# Variants of a nanobody against a TetR family regulator

The target was a bacterial transcriptional regulator of the TetR family.

Target sequence: MMIRQMDQEHAKARRKPRSDSVRNRERLLEAATAVFRLGGAHTSLEAVAREAGVGIGTLYRHFPTREALFDAVYRHEVDLLADLARELSTDADPVAALKAWLQANVRLVATKKGMIEGLQLAVVGSSELKAYSYERMVEAIGLLLDRAASAGTIRDDVSPDELLRTLLGIFYSHGPADWQPTALRMVDVFVDGLRKR

Starting nanobody (VHH), numbered sequentially along the chain: QVQLVESGGGLVQPGGSLRLSCAASGFTFRFRDMTWVRQAPGKGPEWIATISYDGSIEYDDSTKGRFTISRDNAKNTLYLQMTSLKPEDTALYYCAKVVPGGNLEELLRSPYRGPGTQVTVSS

This is the structural model for those sequences.
């Protein structure tokens, strides 16, 4: 059978530090999301490292500060929501797609609230992070809103910016306990209010 | 990835006119509020005007009446028509996507503006 000399060279290239580092970074981001989305008094950097199956030193190499971890996890969650909007944009029911996407924001909000509490952040989010989030969220909302309005199923006088501001009001205007069912219900009510009669 | 490119700057005599253009790509232009900002040598950045996604416009008082912001969503292009130019208008002119948070210095350090086009009004 063929010699494994190419496998040795490919193994050397496959073991390039970037590939291993990328896997550890991804595992840490997924672990952080899992730990902080649940929230609670025991959310910590040690819990994230344990969940990821890596040493705490590995976590610090990837995320030297709590703010760096917050930033990376938040960007990751925003990217997942942006991807979801593109997937939902092919749904046969544009209004249901918009509602489903708006309700899916519960995951981002839960993760953010868990990180603020668990990391005890003095400063929450950079201007750069806010701009990154706004860019992706407006594009996602615009995609779904424009499709529903063009189909004639909802009103066409609500902008992506106005909808985003309303969404933030719905998710962030409640107390810390039992906020998710209320927020999801308010999204449902708001989307019904967008329907063309 | 360059999303905004300004053009139309140059040397002009006092009292003259220029039309700046800003070509947009890599994002959905019609969804975004857009703005012009300038920075003269040795000075801080100055906001000029903003045009919203719906076409509503706001100007800084210093250029109101002389400068006109407009957009063409079909061509993904933002414009700044400048008239009655003065030596004080000499600056590097940037177009940018409006984003929440931060100040003009942060905007100019961000990826949300173009490289700028130089306008020089000879005295």
């Amino acid at each position: 059978m063929m010699i494994r000399q190419m496998d040795q060279e490919h193994a050397k290239a496959r073991r390039k530090p970037r590939s291993d580092s990328v896997r550890n970074r991804e595992r840490l981001l997924e672990a952080a999301t899992a730990v902080f989305r649940l929230g609670g008094a025991h959310t910590s950097l040690e819990a994230v490292a344990r969940e990821a199956g890596v040493g705490i030193g590995t976590l610090y190499r990837h995320f030297p500060t709590r703010e760096a971890l917050f930033d990376a996890v938040y960007r990751h969650e925003v990217d997942l929501l942006a991807d979801l909007a593109r997937e939902l944009s092919t749904d046969a029911d544009p209004v249901a797609a918009l509602k489903a996407w708006l309700q899916a924001n519960v995951r981002l909000v839960a993760t953010k609230k868990g990180m603020i509490e668990g990391l005890q952040l003095a400063v929450v989010g950079s201007s750069e992070l806010k701009a990154y989030s706004y860019e992706r969220m407006v594009e996602a909302i615009g995609l779904l809103l424009d499709r529903a309005a063009s189909a004639g199923t909802i009103r066409d006088d609500v902008s992506p910016d106005e909808l985003l501001r309303t969404l933030l009001g719905i998710f962030y205007s409640h107390g810390p306990a039992d906020w998710q069912p209320t927020a999801l219900r308010m999204v449902d009510v708001f989307v019904d209010g967008l329907r063309k009669r | 990835q360059v999303q905004l490119v300004e053009s139309g700057g140059g040397l002009v005599q006092p009292g003259g006119s220029l039309r700046l253009s800003c070509a947009a790509s890599g994002f959905t232009f019609r969804f975004r509020d857009m703005t012009w900002v300038r920075q003269a040598p040795g000075k801080g950045p100055e906001w000029i005007a903003t045009i919203s996604y719906d076409g509503s416009i706001e100007y800084d008082d210093s250029t109101k009446g002389r400068f006109t912001i407009s957009r063409d969503n079909a061509k993904n292009t933002l414009y700044l028509q400048m008239t009655s130019l003065k030596p004080e208008d000499t600056a590097l002119y940037y177009c940018a996507k409006v984003v929440p948070g931060g100040n003009l210095e942060e905007l100019l350090r961000s990826p949300y503006r173009g490289p700028g086009t130089q306008v020089t009004v000879s005295s």

Every structure and binding outcome here was predicted by computation, and none was measured.

## 1. Y53W

Binder Y53, in CDR2, had no contacts that could be trusted, because the starting design had no reliable placement on the target. With Y53W, the binder ended up with far better predicted binding. W53 lay against the target loop residues D157, V158 and S159, where the broader indole probably covered more surface than a phenol could. This variant became the parent, the design on which further mutations were made.

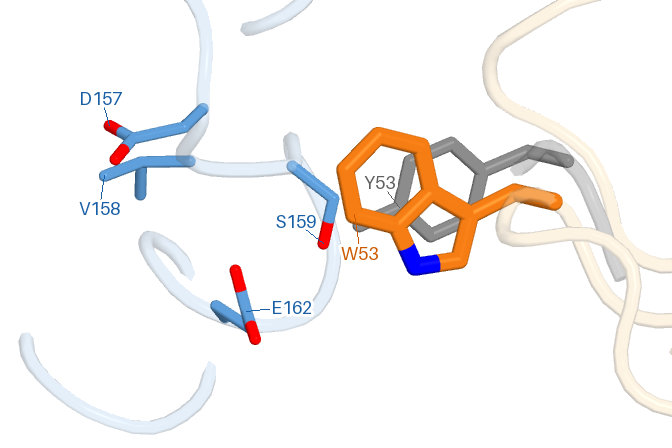
Y53W beside target D157, V158, S159 and E162, with the old side chain in gray, the new one in orange and target residues in blue. Each close-up shows one of several predicted models, with close polar atoms joined by dashes; a bond that most other predictions lack is treated as absent in the text.

## 2. T28N/R32N

In the parent's CDR1, T28 made hydrogen bonds to target E139, one through the backbone, while R32 formed a salt bridge with E135 and touched V138. The prediction placed T28N/R32N far below the parent. No dependable pose emerged. Asparagine cannot replace arginine's charge, which is a plausible cause, although the two mutations were not separated.

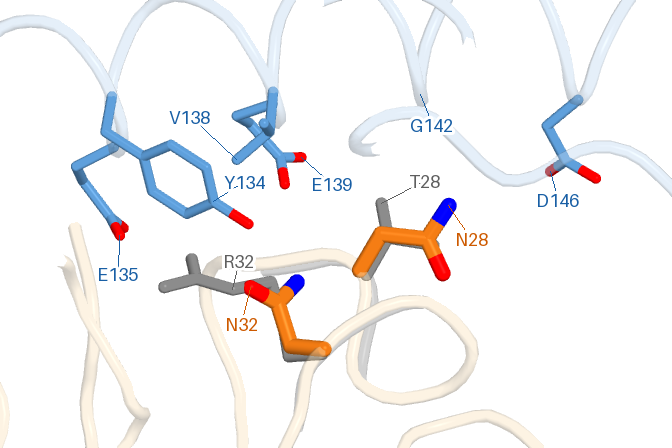
T28N/R32N laid onto the parent's pose, near target E135, V138 and E139.

## 3. Y112K

Binder Y112, in CDR3, rested on A131 and E135 of a target helix. If tested, Y112K would be expected to come out far behind the parent. The variant could not be placed with confidence. Lysine might seem a good partner for E135, but a flexible, charged chain apparently could not stand in for the ring's packing.

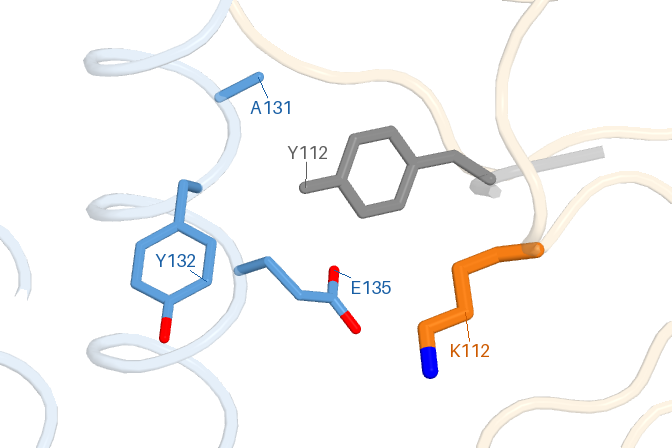
Y112K laid onto the parent's pose, near target A131, Y132 and E135.

## 4. P100S

P100, in the binder's CDR3, sat against target Y134. P100S left the binder with far worse predicted binding and no convincing pose. Proline both restrains a loop and offers a nonpolar face to aromatic rings, and serine probably gave up both benefits.

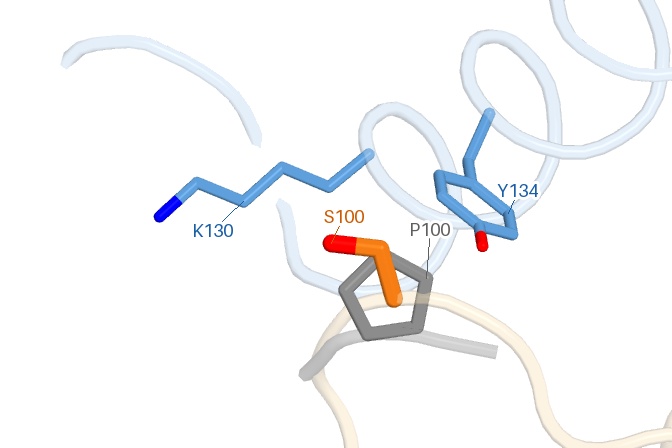
P100S laid onto the parent's pose, near target K130 and Y134.

## 5. T28E/V99I

Binder T28 was hydrogen-bonded to target E139, and V99 in CDR3 touched target A131. Modelling put T28E/V99I far below the parent. The binding arrangement became uncertain. Glutamate may have been repelled by E139, or isoleucine may have crowded A131, and this step could not distinguish the two.

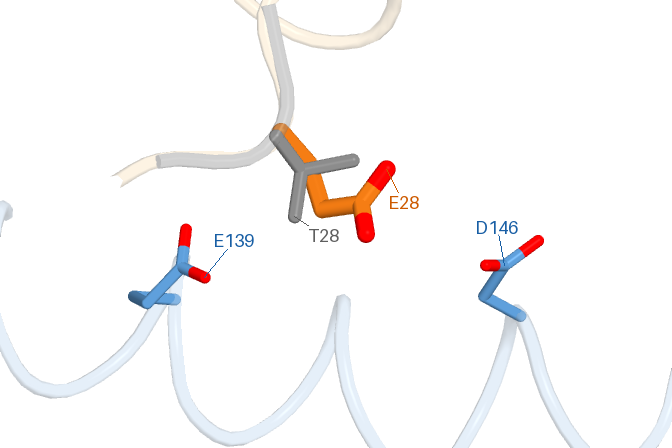
T28E laid onto the parent's pose, near target E139 and D146.

## 6. F27R/R30S

In CDR1, binder F27 only grazed target E139, whereas R30 formed a salt bridge with D146. In a test, F27R/R30S would be expected to trail the parent. The binder adopted a different pose, with R27 packed and salt-bridged against target D83, and S30 hydrogen-bonded to target R107. Losing the D146 pairing may have destabilized the earlier pose, but neither mutation was examined alone.

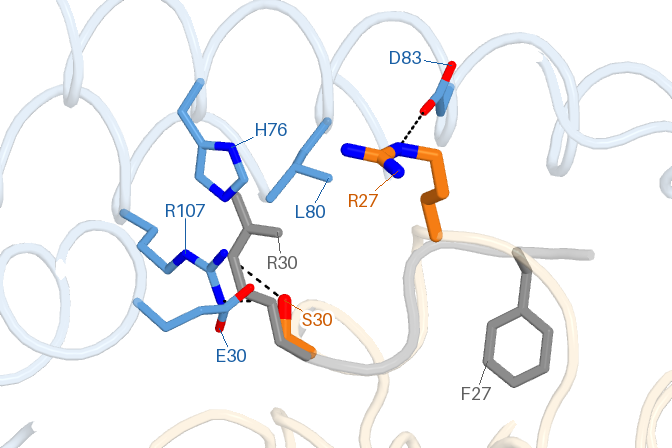
F27R/R30S with the parent laid onto the new pose, near target L80, D83 and R107.

## 7. Y112Q

This step returned to binder Y112 and its contacts with target A131 and E135. As for Y112Q, predicted binding ended up far worse. No reliable pose was found. Since neutral glutamine fared as poorly as lysine, loss of the ring was a likelier explanation than the added charge.

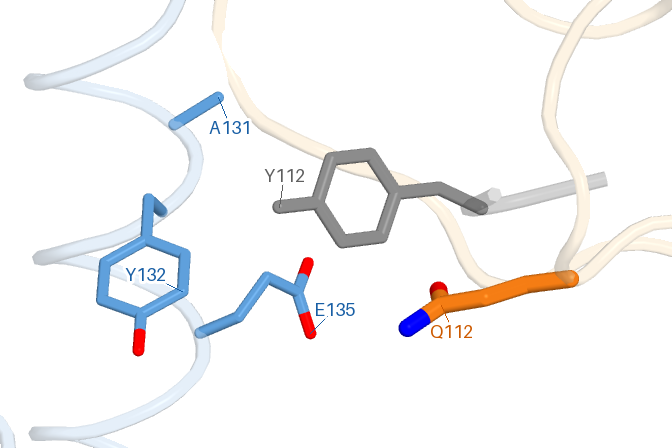
Y112Q beside target A131, Y132 and E135.

## 8. G101F

G101, in the binder's CDR3, made only glancing contact with target S127. The calculation ranked G101F above the parent. F101 packed against S127 and A131, and two contacts appeared elsewhere: binder F31 with target L145, and binder V99 with target Y134. The ring probably filled space along the helix that glycine had left empty. G101F was carried forward alongside Y53W.

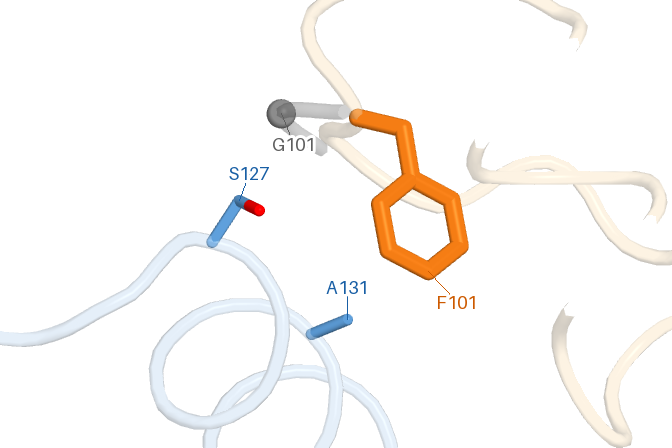
G101F beside target S127 and A131.

## 9. R30Y

In the new parent, binder R30 still formed its salt bridge with target D146. Put to the test, R30Y would be expected to fall far behind. The variant had no trustworthy pose. This single mutation suggested that the aspartate needed a positive partner, a role that tyrosine's ring and hydroxyl could not fill.

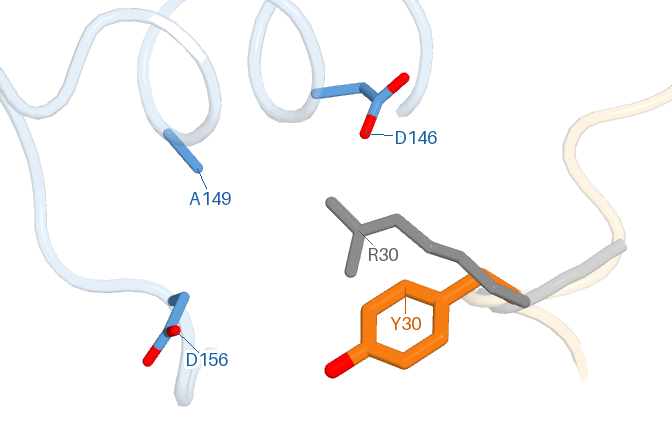
R30Y laid onto the parent's pose, near target D146, A149 and D156.

## 10. F101G/E106Q

Binder F101 lay on target S127 and A131. E106, also in CDR3, was hydrogen-bonded to S127 but sat near the like charge of target E128. With F101G/E106Q, modelled binding ended up far worse. Neither new residue held a steady contact, and binder V99 and Y112 lost touch with target Y134 and A131, respectively. Undoing step 8 probably explained part of the drop, and any relief of charge repulsion did not compensate.

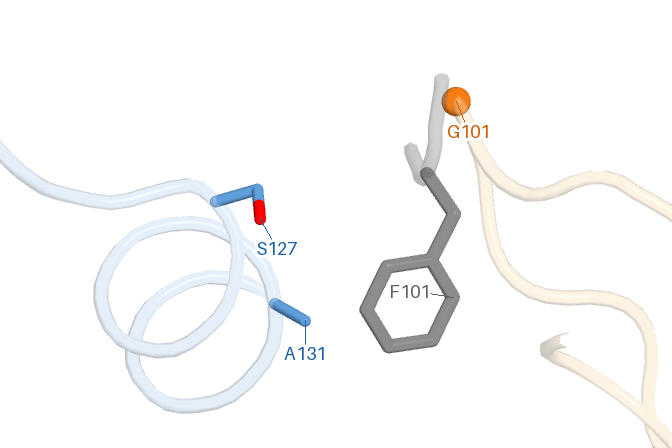
F101G beside target S127 and A131.

## 11. R32Y

Binder R32 paired with target E135 and leaned on V138. The prediction placed R32Y below the parent. Y32 packed against target Y134, V138 and E139, with hydrogen bonds to E139 and the backbone of E135. Neighbouring binder F31 gained contacts with V138 and E139 but lost L145. The new interactions apparently did not repay the loss of the salt bridge and that packing.

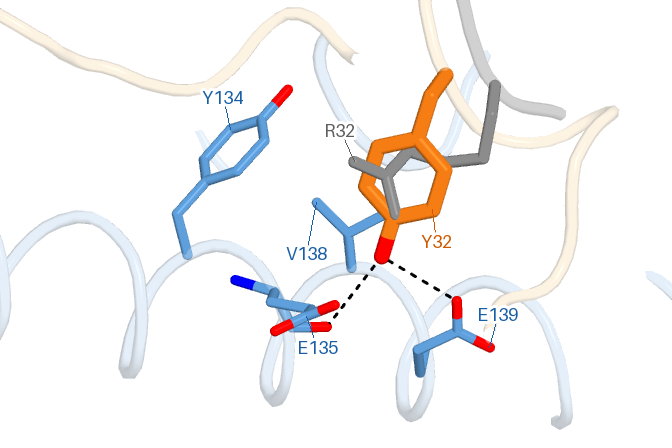
R32Y beside target Y134, E135, V138 and E139.

## 12. F31S

F31, in the binder's CDR1, nestled among target G142, L145, D146 and P160. If tested, F31S would be expected to finish far behind the parent. No well-defined pose remained. Serine was probably too small and polar to cover this patch, where the target's glycine leaves room for a large ring.

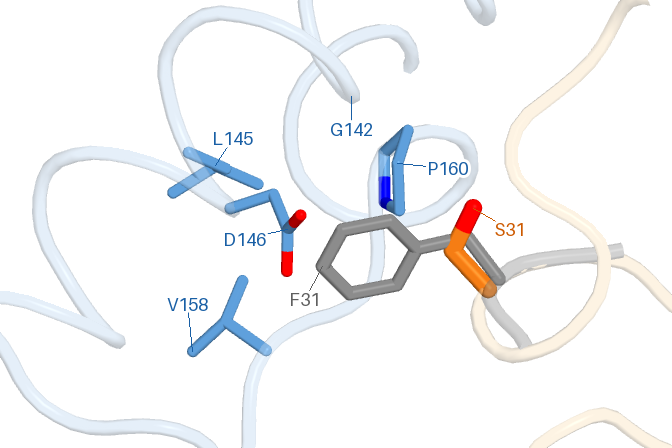
F31S laid onto the parent's pose, near target G142, L145, D146 and P160.

## 13. Y112H

Binder Y112 still spanned target A131 and E135. As for Y112H, the binder was predicted to bind worse. H112 kept only the E135 contact, binder F101 traded target A131 for K130, and binder V99 lost target Y134. The smaller ring seemed to do only part of tyrosine's job.

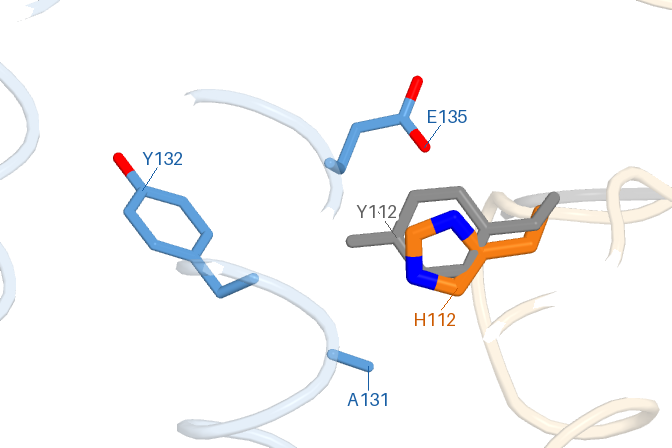
Y112H beside target A131, Y132 and E135.

## 14. T28I

Binder T28 held its hydrogen bonds to target E139. Modelling placed T28I above the parent. The pose shifted, I28 settled against target G142 without those hydrogen bonds, and binder V99 lost contact with target Y134. A nonpolar side chain may have suited the exposed helix surface at the glycine better. That would fit the poor results with asparagine and glutamate here, though both had come with a second mutation. T28I was kept in the parent.

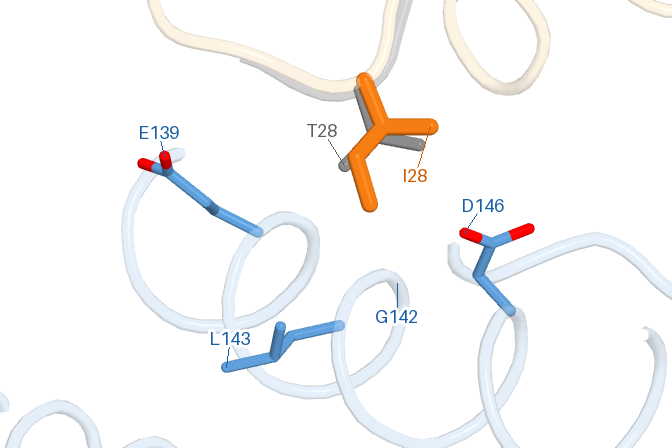
T28I beside target E139, G142, L143 and D146.

## 15. R32K

Binder R32 retained its salt bridge to target E135 and its contact with V138. In a test, R32K would be expected to land far behind the parent. K32 preserved the salt bridge but not the V138 contact, and the pose shifted, moving binder F101 off target A131 and onto K130 and Y134. Charge alone was apparently insufficient, and arginine's reach and flat guanidinium group may have helped set the geometry.

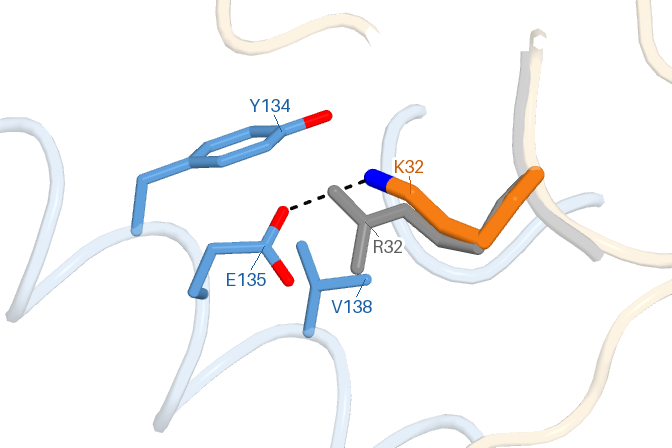
R32K beside target Y134, E135 and V138.

## 16. F31Y/E106S

Binder F31 contacted target G142, L145, D146 and P160, while binder E106 was hydrogen-bonded to target S127, close to E128. With F31Y/E106S, the binder ended up with better predicted binding. Y31 kept the ring's contacts and added a hydrogen bond to the backbone of D146, and S106 made no lasting contact. The pose shifted, and binder F101 gained target K130 and Y134. The new hydrogen bond, reduced repulsion from E128, or both could have been responsible. The two mutations were carried forward together.

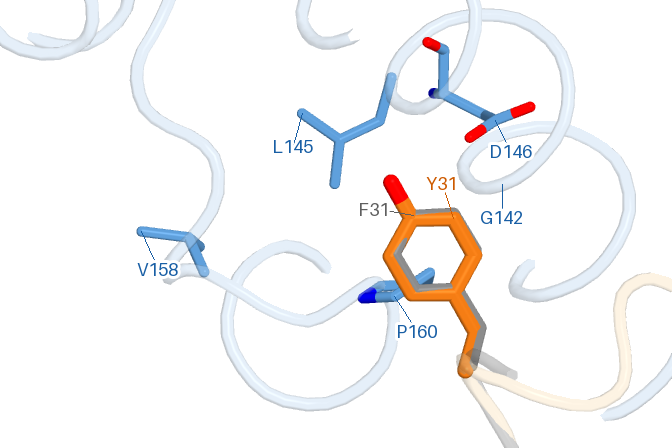
F31Y beside target G142, L145, D146 and P160.

## 17. Y112S

In this parent too, binder Y112 rested on target A131 and E135. The calculation put Y112S below the parent. S112 had no stable hold on the target, and binder F101 lost A131, as it had with Y112H. Tyrosine therefore seemed to support nearby CDR3 packing as well as making its own. A pose survived, unlike with lysine or glutamine, perhaps because this parent had more support elsewhere.

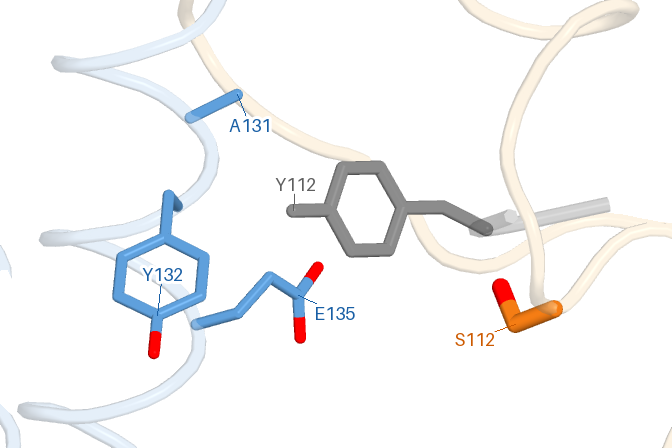
Y112S beside target A131, Y132 and E135.

## 18. R32T/P100T

Binder R32 formed a salt bridge with target E135, and binder P100 lay against target Y134. If tested, R32T/P100T would be expected to come out far behind the parent. The variant could not be positioned reliably. Both positions had been sensitive to single mutations, so either loss might have been enough.

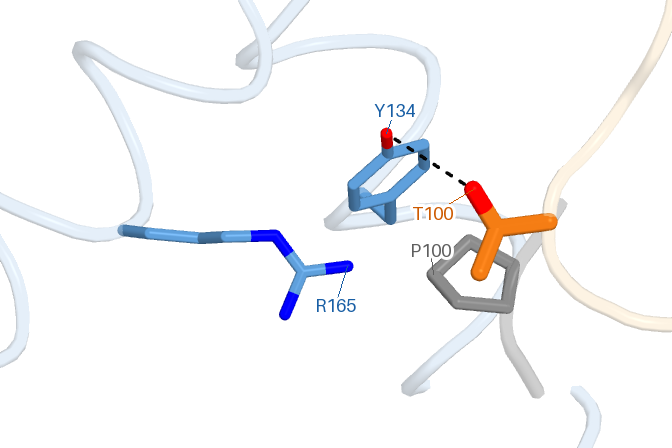
P100T beside target Y134 and R165.

## The final design and what the target favored

The best design was the variant from step 16, carrying T28I/F31Y/Y53W/G101F/E106S. Its predicted binding was far better than that of the start, and its interface was modelled with confidence.

Final sequence: QVQLVESGGGLVQPGGSLRLSCAASGFIFRYRDMTWVRQAPGKGPEWIATISWDGSIEYDDSTKGRFTISRDNAKNTLYLQMTSLKPEDTALYYCAKVVPFGNLESLLRSPYRGPGTQVTVSS

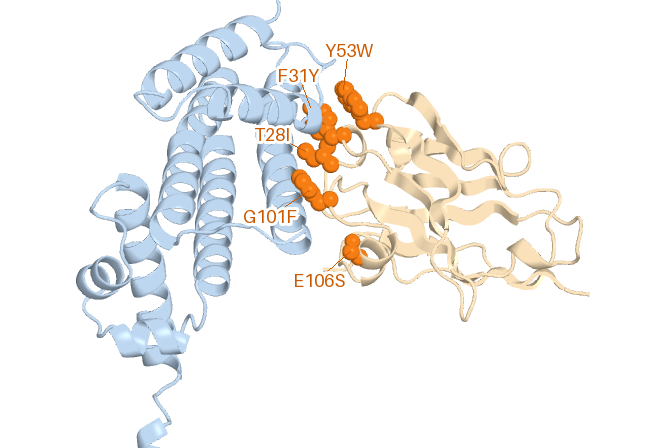
The whole final complex, with the target in pale blue, the binder in pale orange and the side chains that differ from the start as orange spheres.

The predictions favored a binder that met the target's acidic residues with positive charge and covered the surrounding surface with rings and nonpolar side chains. Binder R30 paired with target D146, while R32 and K97 paired with E135, although K97 was never varied. At position 32, arginine was preferred even to lysine.

For packing, the predictions favored isoleucine at binder position 28 against target G142 and D146, an aromatic ring at 31 among G142, L145, D146 and P160, and tryptophan at 53 on the loop from D157 to S159. In CDR3, they favored proline at 100 against target Y134, phenylalanine at 101 across K130, A131 and Y134, and tyrosine at 112 on A131 and E135. Binder V99 also touched A131, but was never changed alone.

The changes to avoid, according to these predictions, were replacing the arginine at 30 or 32 and exchanging the rings at 31, 100, 101 or 112 for small or flexible residues. Keeping acidic side chains away from target E128 and E139 also looked sensible, though that advice rested only on paired mutations.